# Nanobody variants against an HMA domain-containing protein

The target was an HMA domain-containing protein from Alphaproteobacteria.

Target sequence: MTTFSIPEMSCGHCKAKIEDAVMDADEGAVIAFDMDAREVEIDSTLDTAALADAIKAAGYETRLKT

Starting nanobody, numbered sequentially along the chain: QVQLQESGGGLVQPGGSLRLSCAASGFTLSDNLNYWVRQAPEKGLEWVSTITSRRNSTYYKDSVKGRFTVSRDNAKNTLYLQMNSLKPEDAAQYYCATYRYRNGRSEEYRGQGTQVTVSS

This is the structural model for those sequences.
């Protein structure tokens, strides 16, 4: 279970790109968003670094939260 | 009040088809990823399919690829699972699910399920 802060995730288009990036990397991932806080929680078989890399490749910087 | 309600299950012969529906109220389905999961007797929950929030990017467990199709009708706020070429191993209680992250916590919204039985 990994939670990222993604300050640039400001709209539905941003959210959709992050969804696609994570789902393409792990098709069984479970993703939950808090758009007000600009945070995402991801339950995946991928580790934190791999998830962060996938999101960065989609154009978004991440900060690991907790 | 957030609610998900599955329907469309039933008894079908092997090779047959069913279309499951998941009607949502209290929230907009397309604002979130939506999931189909299933549970056979004496087994855990098994992931089946995912559709992403805004686009119709779809993902499937390997054993159902080519046979099942997930879709969403935004005007009806309803998620669908078209199941073709059904096999005995597909028999299960089927649930739709949505997850939100709020106040540092993941929240699961899941319906009561609909039963799919495959027998000759």
């Amino acid at each position: 279970m990994t939670t990222f802060s993604i300050p640039e995730m400001s709209c539905g288009h941003c959210k959709a790109k992050i969804e696609d990036a994570v789902m393409d990397a792990d098709e069984g991932a479970v993703i939950a968003f808090d758009m007000d806080a600009r945070e995402v929680e991801i339950d995946s078989t991928l580790d934190t670094a791999a998830l962060a890399d996938a999101i960065k490749a989609a154009g978004y910087e991440t900060r690991l939260k907790t | 009040q957030v609610q998900l309600q599955e329907s469309g299950g039933g008894l079908v012969q092997p090779g047959g088809s069913l279309r499951l529906s998941c009607a949502a109220s209290g929230f907009t389905l397309s604002d979130n990823l939506n999931y189909w999961v299933r549970q056979a007797p004496e087994k855990g929950l098994e992931w089946v399919s995912t559709i992403t929030s805004r686009r119709n990017s779809t993902y499937y467990k390997d054993s159902v690829k080519g046979r099942f199709t997930v879709s969403r009708d935004n005007a009806k706020n309803t998620l669908y699972l078209q199941m073709n070429s059904l096999k005995p191993e597909d028999a299960a209680q089927y649930y739709c699910a949505t997850y939100r992250y709020r106040n540092g916590r993941s929240e699961e919204y899941r319906g009561q399920g609909t039963q799919v039985t495959v027998s000759s």

All structures and outcomes below were predicted by a model, and none was tested experimentally.

## 1. S57->R

The edit S57->R replaced a CDR2 serine that hydrogen-bonded to D20 on a target helix. Predicted binding moved sharply downward, and the starting design remained the reference. The variant could not be placed reliably on the target, so no contacts explained why a positive side chain fared poorly beside an aspartate.

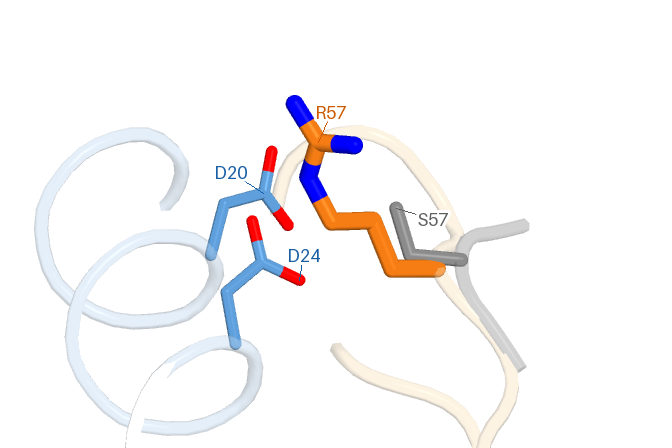
S57->R overlaid on the reference pose near target D20 and D24, with the old side chain gray, the new one orange and target residues blue. Dashes in these pictures mark polar contacts in a single prediction; the text follows the consensus of the predictions, so the two can differ.

## 2. D31->E

In CDR1, D31->E lengthened an acidic residue whose backbone hydrogen-bonded to target K15. The design was expected to fall short of the reference in binding and was set aside. The nanobody adopted a different pose in which E31 had no stable partner, though why so conservative an edit should move it was unclear.

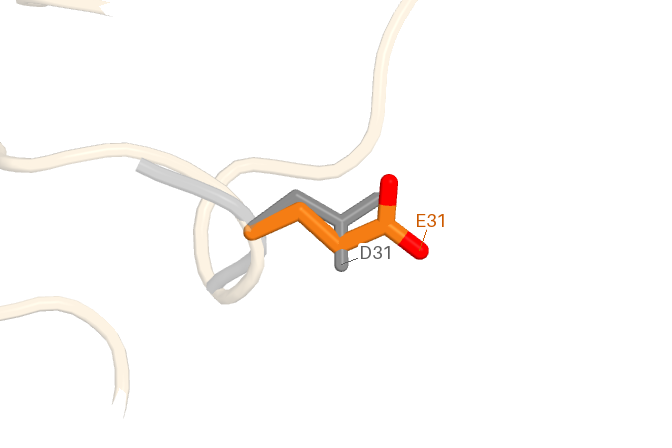
D31->E, with the old binder overlaid on the new pose.

## 3. Y101->I

Y101->I replaced a CDR3 tyrosine that lay against target T3, A32, F33, D34, E39 and E41 and shared a backbone hydrogen bond with F33. Modelled binding was lower, and the reference stood. I101 lost that bond and no longer reached target T3 or E39, suggesting that a short, branched side chain could not span these strands as the ring had.

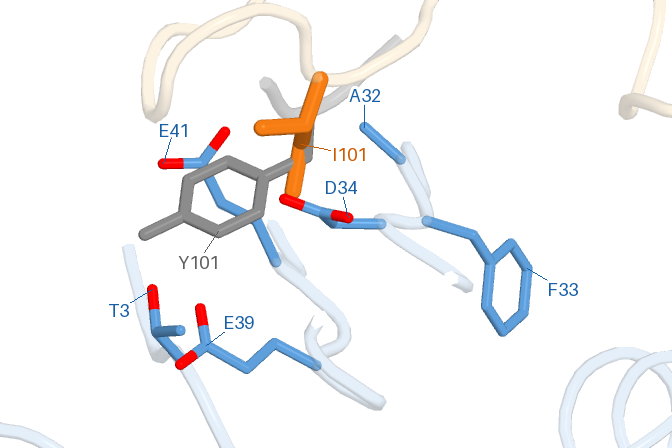
Y101->I beside target T3, A32, F33, D34, E39 and E41.

## 4. Y99->V

Also in CDR3, Y99->V shrank a residue that rested on V30 of a target strand. Incorporating it was predicted to boost affinity, and this design became the reference.

V99 touched both V30 and A32 of the target, and the rest of the loop engaged nearby acids. Binder Y101 hydrogen-bonded to target E39, R102 formed a salt bridge with target D36, and the N103 backbone bonded to target D34. In exchange, binder Y35 and Y101 lost their bonds to the target backbone, and L33 left target E19. The smaller hydrophobic residue probably let CDR3 settle more favorably against the strands.

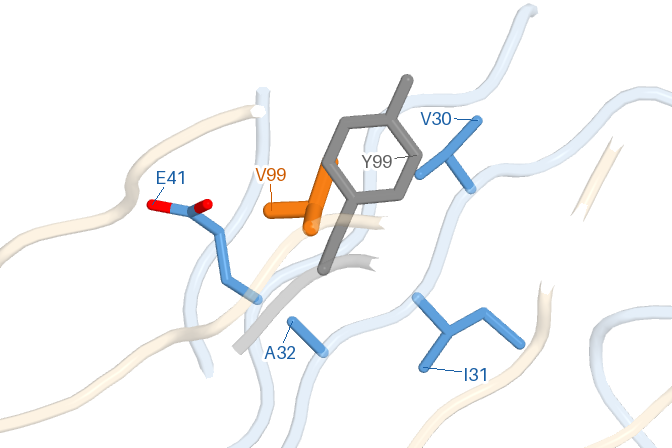
Y99->V beside target V30, I31, A32 and E41.

## 5. L33->F and G104->V

L33->F enlarged a CDR1 leucine lying against target M23 and I31, while G104->V replaced a CDR3 glycine with no lasting target contact. The computed grip loosened greatly, and neither edit was kept. No dependable pose emerged. The ring may have crowded the hydrophobic patch, or valine may have restricted the loop, but these effects could not be separated.

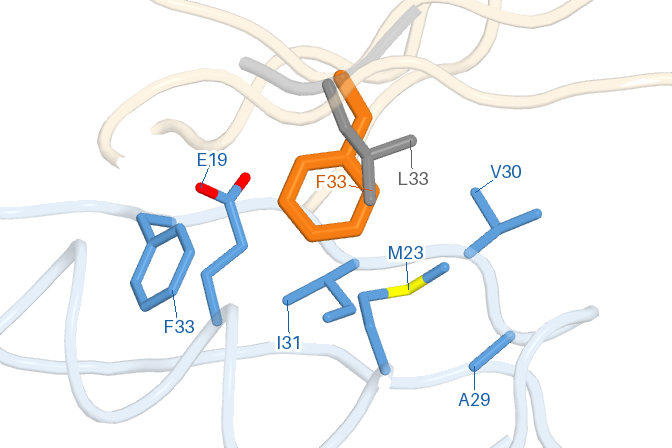
L33->F overlaid on the reference pose near target E19, M23, I31 and F33.

## 6. D31->E and R54->L

D31->E altered the residue whose backbone bonded to target K15, and R54->L replaced a CDR2 arginine touching target G12. Predicted binding moved upward, and both edits entered the reference.

E31 retained the backbone bond, while L54 lay along target G12, K15 and A16. Binder K65 lost its salt bridge to target E27, and Y101 its packing against target F33. Leucine plausibly suited the small helical residues and removed a positive charge near the target lysine. D31->E alone had been unfavorable in an earlier background, which hinted at a role for leucine without isolating it.

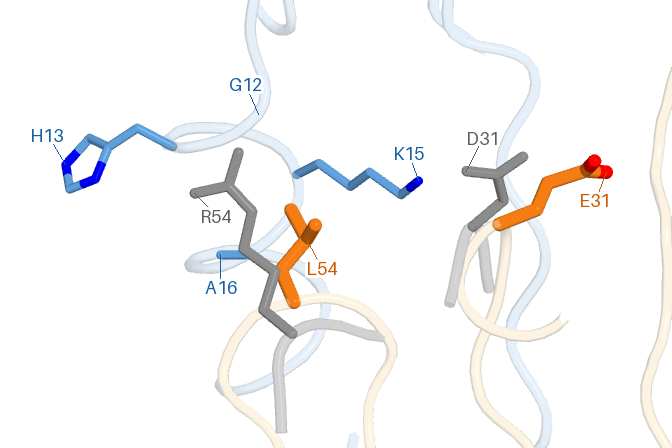
R54->L and D31->E near target G12, H13, K15 and A16.

## 7. S57->R

S57->R again replaced the serine bonded to target D20, now in the updated background. The design was expected to roughly equal the reference in binding, so serine stayed. R57 formed salt bridges with target D20 and D24, whose benefit may have been offset by the cost of desolvating and ordering a long, charged side chain. The contrast with design 1 suggested that this edit depended on its surroundings.

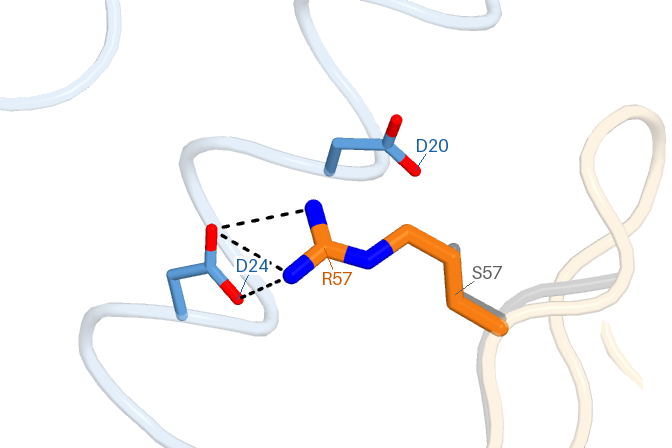
S57->R beside target D20 and D24.

## 8. N32->L, V99->L and Y101->I

This design combined N32->L, V99->L and Y101->I. In the reference, N32 of CDR1 touched target A32 and hydrogen-bonded to the backbone of target F33. V99 rested on target V30 and A32, and Y101 covered target A32, D34, E39 and E41, bonding to E39. Modelled binding was much lower, and the reference was unchanged.

L32 made no stable contact, I101 lost target E39 and E41, and binder N103 released target D34. L99 preserved valine's contacts, so the edits at 32 and 101 were the likelier causes. Neither new side chain could supply the hydrogen bond it had displaced.

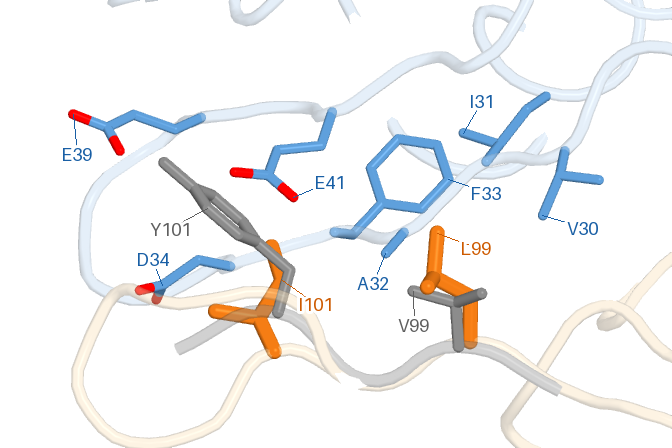
Y101->I and V99->L beside target V30 to D34, E39 and E41.

## 9. E31->Y, S57->R and V99->L

E31->Y, S57->R and V99->L changed all three CDRs. The old residues had contacted target K15, D20 and the V30/A32 patch, respectively. Incorporating the edits was predicted to raise affinity, and all were carried into a new reference.

Y31 kept the backbone bond to target K15 and added a bond to the backbone of target M35. R57 paired with target D20 and D24, L99 extended to target M1, and binder R102 gained a salt bridge with target D34. Broader hydrophobic packing and better charge matching could both have helped, but no edit could be credited alone.

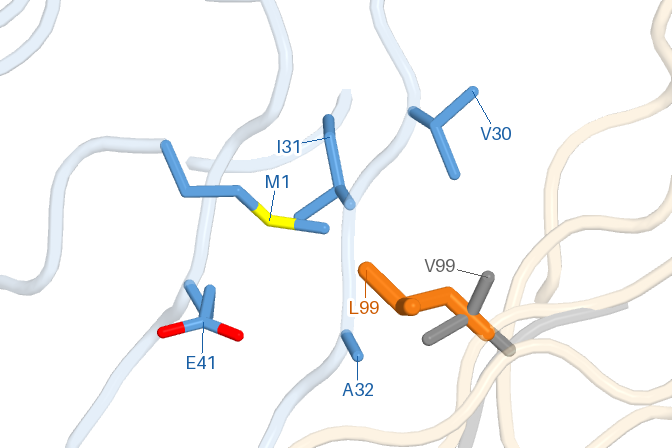
V99->L beside target M1, V30, I31, A32 and E41.

## 10. Y31->E, N32->Y and L99->Y

Y31->E and N32->Y replaced the residues bonded to the target backbone at M35 and F33, and L99->Y replaced the leucine on target M1, V30 and A32. The computed grip slackened markedly, and the reference held.

E31 kept only the bond to target K15, and Y32 found no stable partner. Y99 added a hydrogen bond to target E41, but binder R102 lost its bridge to target D34. The missing CDR1 bonds and renewed bulk at 99 may both have contributed, the latter in keeping with design 4.

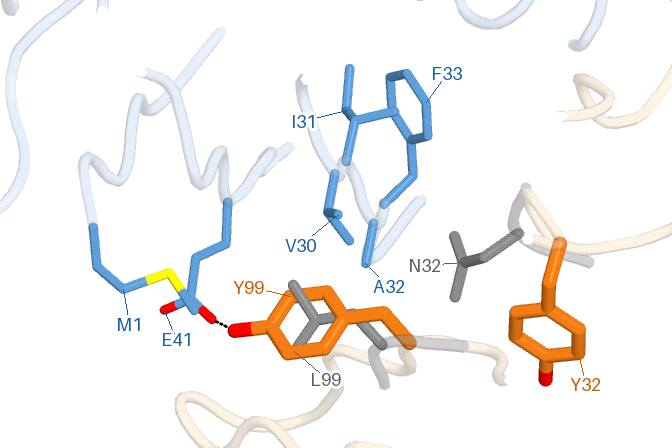
L99->Y and N32->Y near target M1, V30, A32, F33 and E41.

## 11. S53->D and Y101->N

S53->D replaced a CDR2 serine that bonded to target E19 through both backbone and side chain. Y101->N removed the ring spanning target T3, A32, D34, E39 and E41. Predicted binding moved steeply downward, and both edits were dropped. The pose was too uncertain to assign contacts, though repulsion from target E19 and lost aromatic packing were plausible causes.

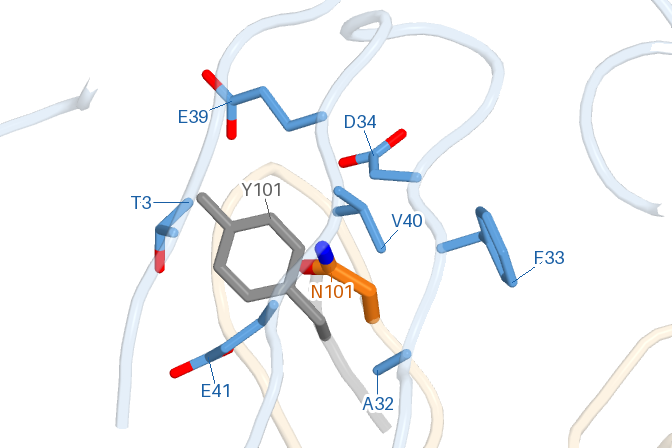
Y101->N with target T3, A32, D34, E39 and E41.

## 12. Y31->E, N32->K and R102->S

Y31->E and N32->K changed the CDR1 residues bonded to the target backbone, while R102->S removed the arginine paired with target D34 and D36. The design was expected to bind less well than the reference, which was retained.

E31 lost the bond to target M35, K32 made no persistent contact, and S102 only grazed target D34. Losing hydrogen bonds and salt bridges along the same stretch of target probably accounted for the decline.

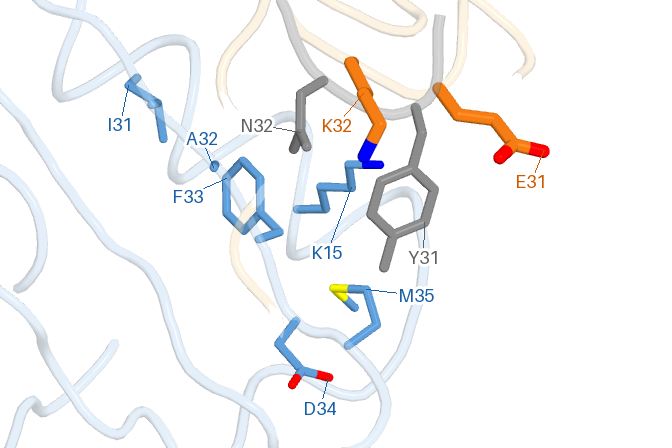
Y31->E and N32->K near target K15, A32, F33, D34 and M35.

## 13. Y31->A, T50->H and L54->R

The edits were Y31->A, T50->H and L54->R. Y31 had bonded to target K15 and M35, T50 of CDR2 had touched target M23, and L54 had covered target G12, K15 and A16. Modelled binding was far lower, and none was kept. Without a reliable pose, crowding by histidine at target M23 and repulsion between arginine and target K15 remained conjectures.

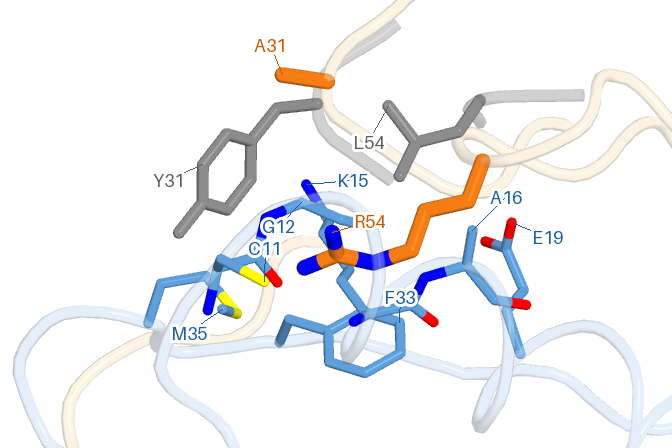
L54->R and Y31->A overlaid on the reference pose near target G12, K15, A16 and M35.

## 14. L54->R and R102->S

L54->R replaced the leucine on target G12, K15 and A16, and R102->S removed the partner of target D34 and D36. Incorporating both was predicted to reduce affinity substantially, leaving the reference in place.

The nanobody shifted, with R54 contacting target D24 and forming a salt bridge with target E27, while S102 had no stable contact. Moving a positive charge from CDR3 to CDR2 may have favored a different acidic patch at the expense of the original interface.

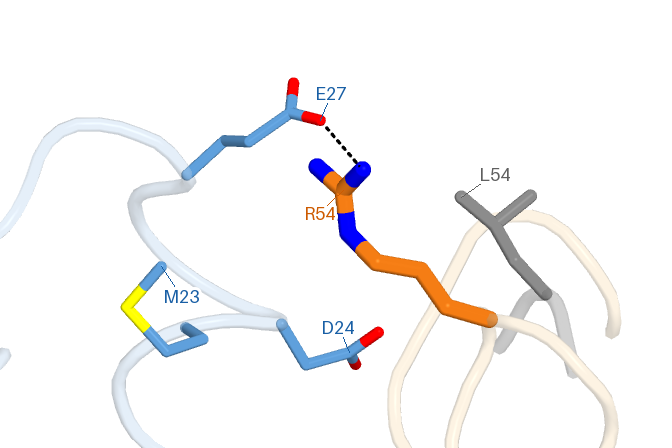
L54->R near target M23, D24 and E27, with the old binder overlaid on the new pose.

## 15. Y101->D

Y101->D put an acid in place of the tyrosine that lay across the target strands and bonded to target E39. The computed grip loosened considerably, and tyrosine was retained.

D101 held no target residue consistently. Binder R102 also lost its salt bridges, and L99 left target M1. A short, negative side chain was probably repelled by target D34, E39 and E41, and together with the missing ring this appeared to unsettle neighboring CDR3 residues.

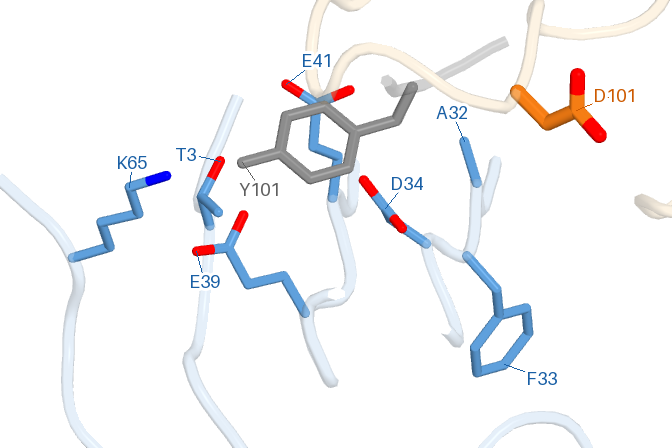
Y101->D with target T3, A32, F33, D34, E39 and E41.

## 16. N32->Y, S53->R and R102->N

N32->Y, S53->R and R102->N replaced residues that had engaged the target's F33 backbone, E19 and D34/D36 pair, respectively. Predicted binding moved strongly downward, and the reference stood. In the altered pose, R53 bonded to target D24, while Y32 and N102 lacked stable partners. Removing polar anchors from every CDR probably left too little to fix the original orientation.

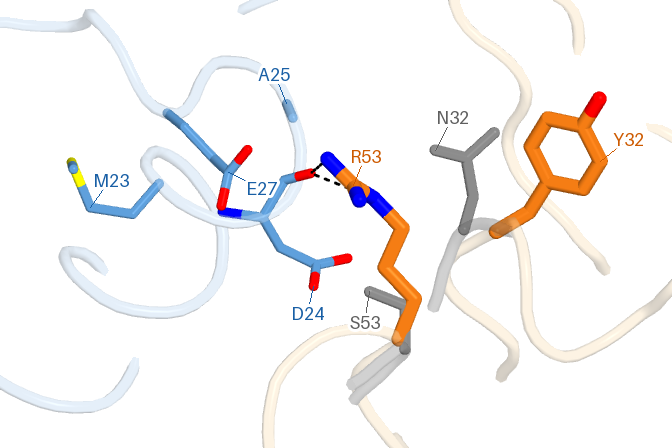
S53->R and N32->Y with target M23, D24, A25 and E27, with the old binder overlaid on the new pose.

## 17. Y31->V

Y31->V replaced the tyrosine bonded to target K15 and M35. The design was expected to bind about as well as the reference and did not displace it. V31 preserved the backbone bond to target K15 but lost the bond to M35, suggesting that the latter contributed little.

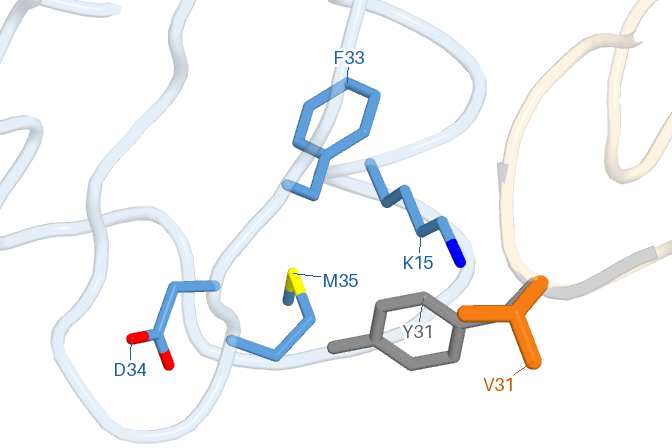
Y31->V near target K15, F33, D34 and M35.

## Overall ranking and target preferences

Design 9 ranked highest and was predicted to bind far better than the start, from which it differed by D31->Y, R54->L, S57->R and Y99->L.

Final sequence: QVQLQESGGGLVQPGGSLRLSCAASGFTLSYNLNYWVRQAPEKGLEWVSTITSLRNRTYYKDSVKGRFTVSRDNAKNTLYLQMNSLKPEDAAQYYCATLRYRNGRSEEYRGQGTQVTVSS

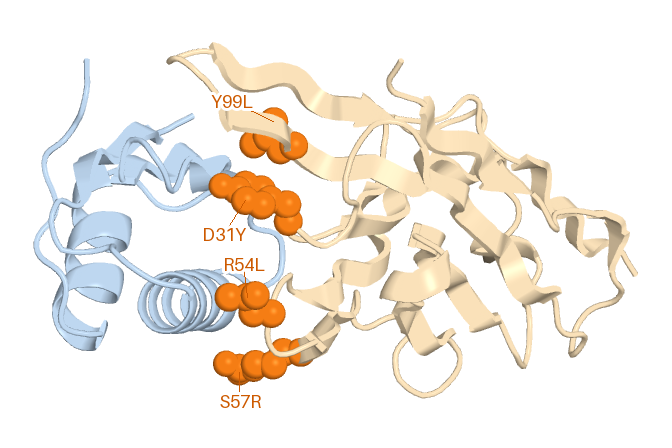
The final complex, with the target pale blue, the binder pale orange and side chains that differ from the start as orange spheres.

Along the target's strands and the adjoining loop, the predictions favored an aliphatic residue, valine or leucine, at binder position 99 and tyrosine at 101. Single edits supported V99 and Y101 most directly. Combined edits also pointed to keeping N32 for its bond to the target backbone and R102 for its pairing with target D34 and D36.

Along the helix, the favored designs carried hydrophobic L54 near target G12, K15 and A16, small polar S53 at target E19, and modestly sized L33 and T50 against target M23, although all of this rested on combined edits. Arginine at 57 matched target D20 and D24 but gave no predicted gain alone. Position 31 accepted tyrosine or valine, with its backbone bonded to target K15 in either case.

The predictions argued against shortening Y101, especially to an acid, and against an aromatic ring at 99. Less directly, they disfavored larger residues at 32, 33 and 50, a charge at 53, arginine at 54 and loss of the positive charge at 102.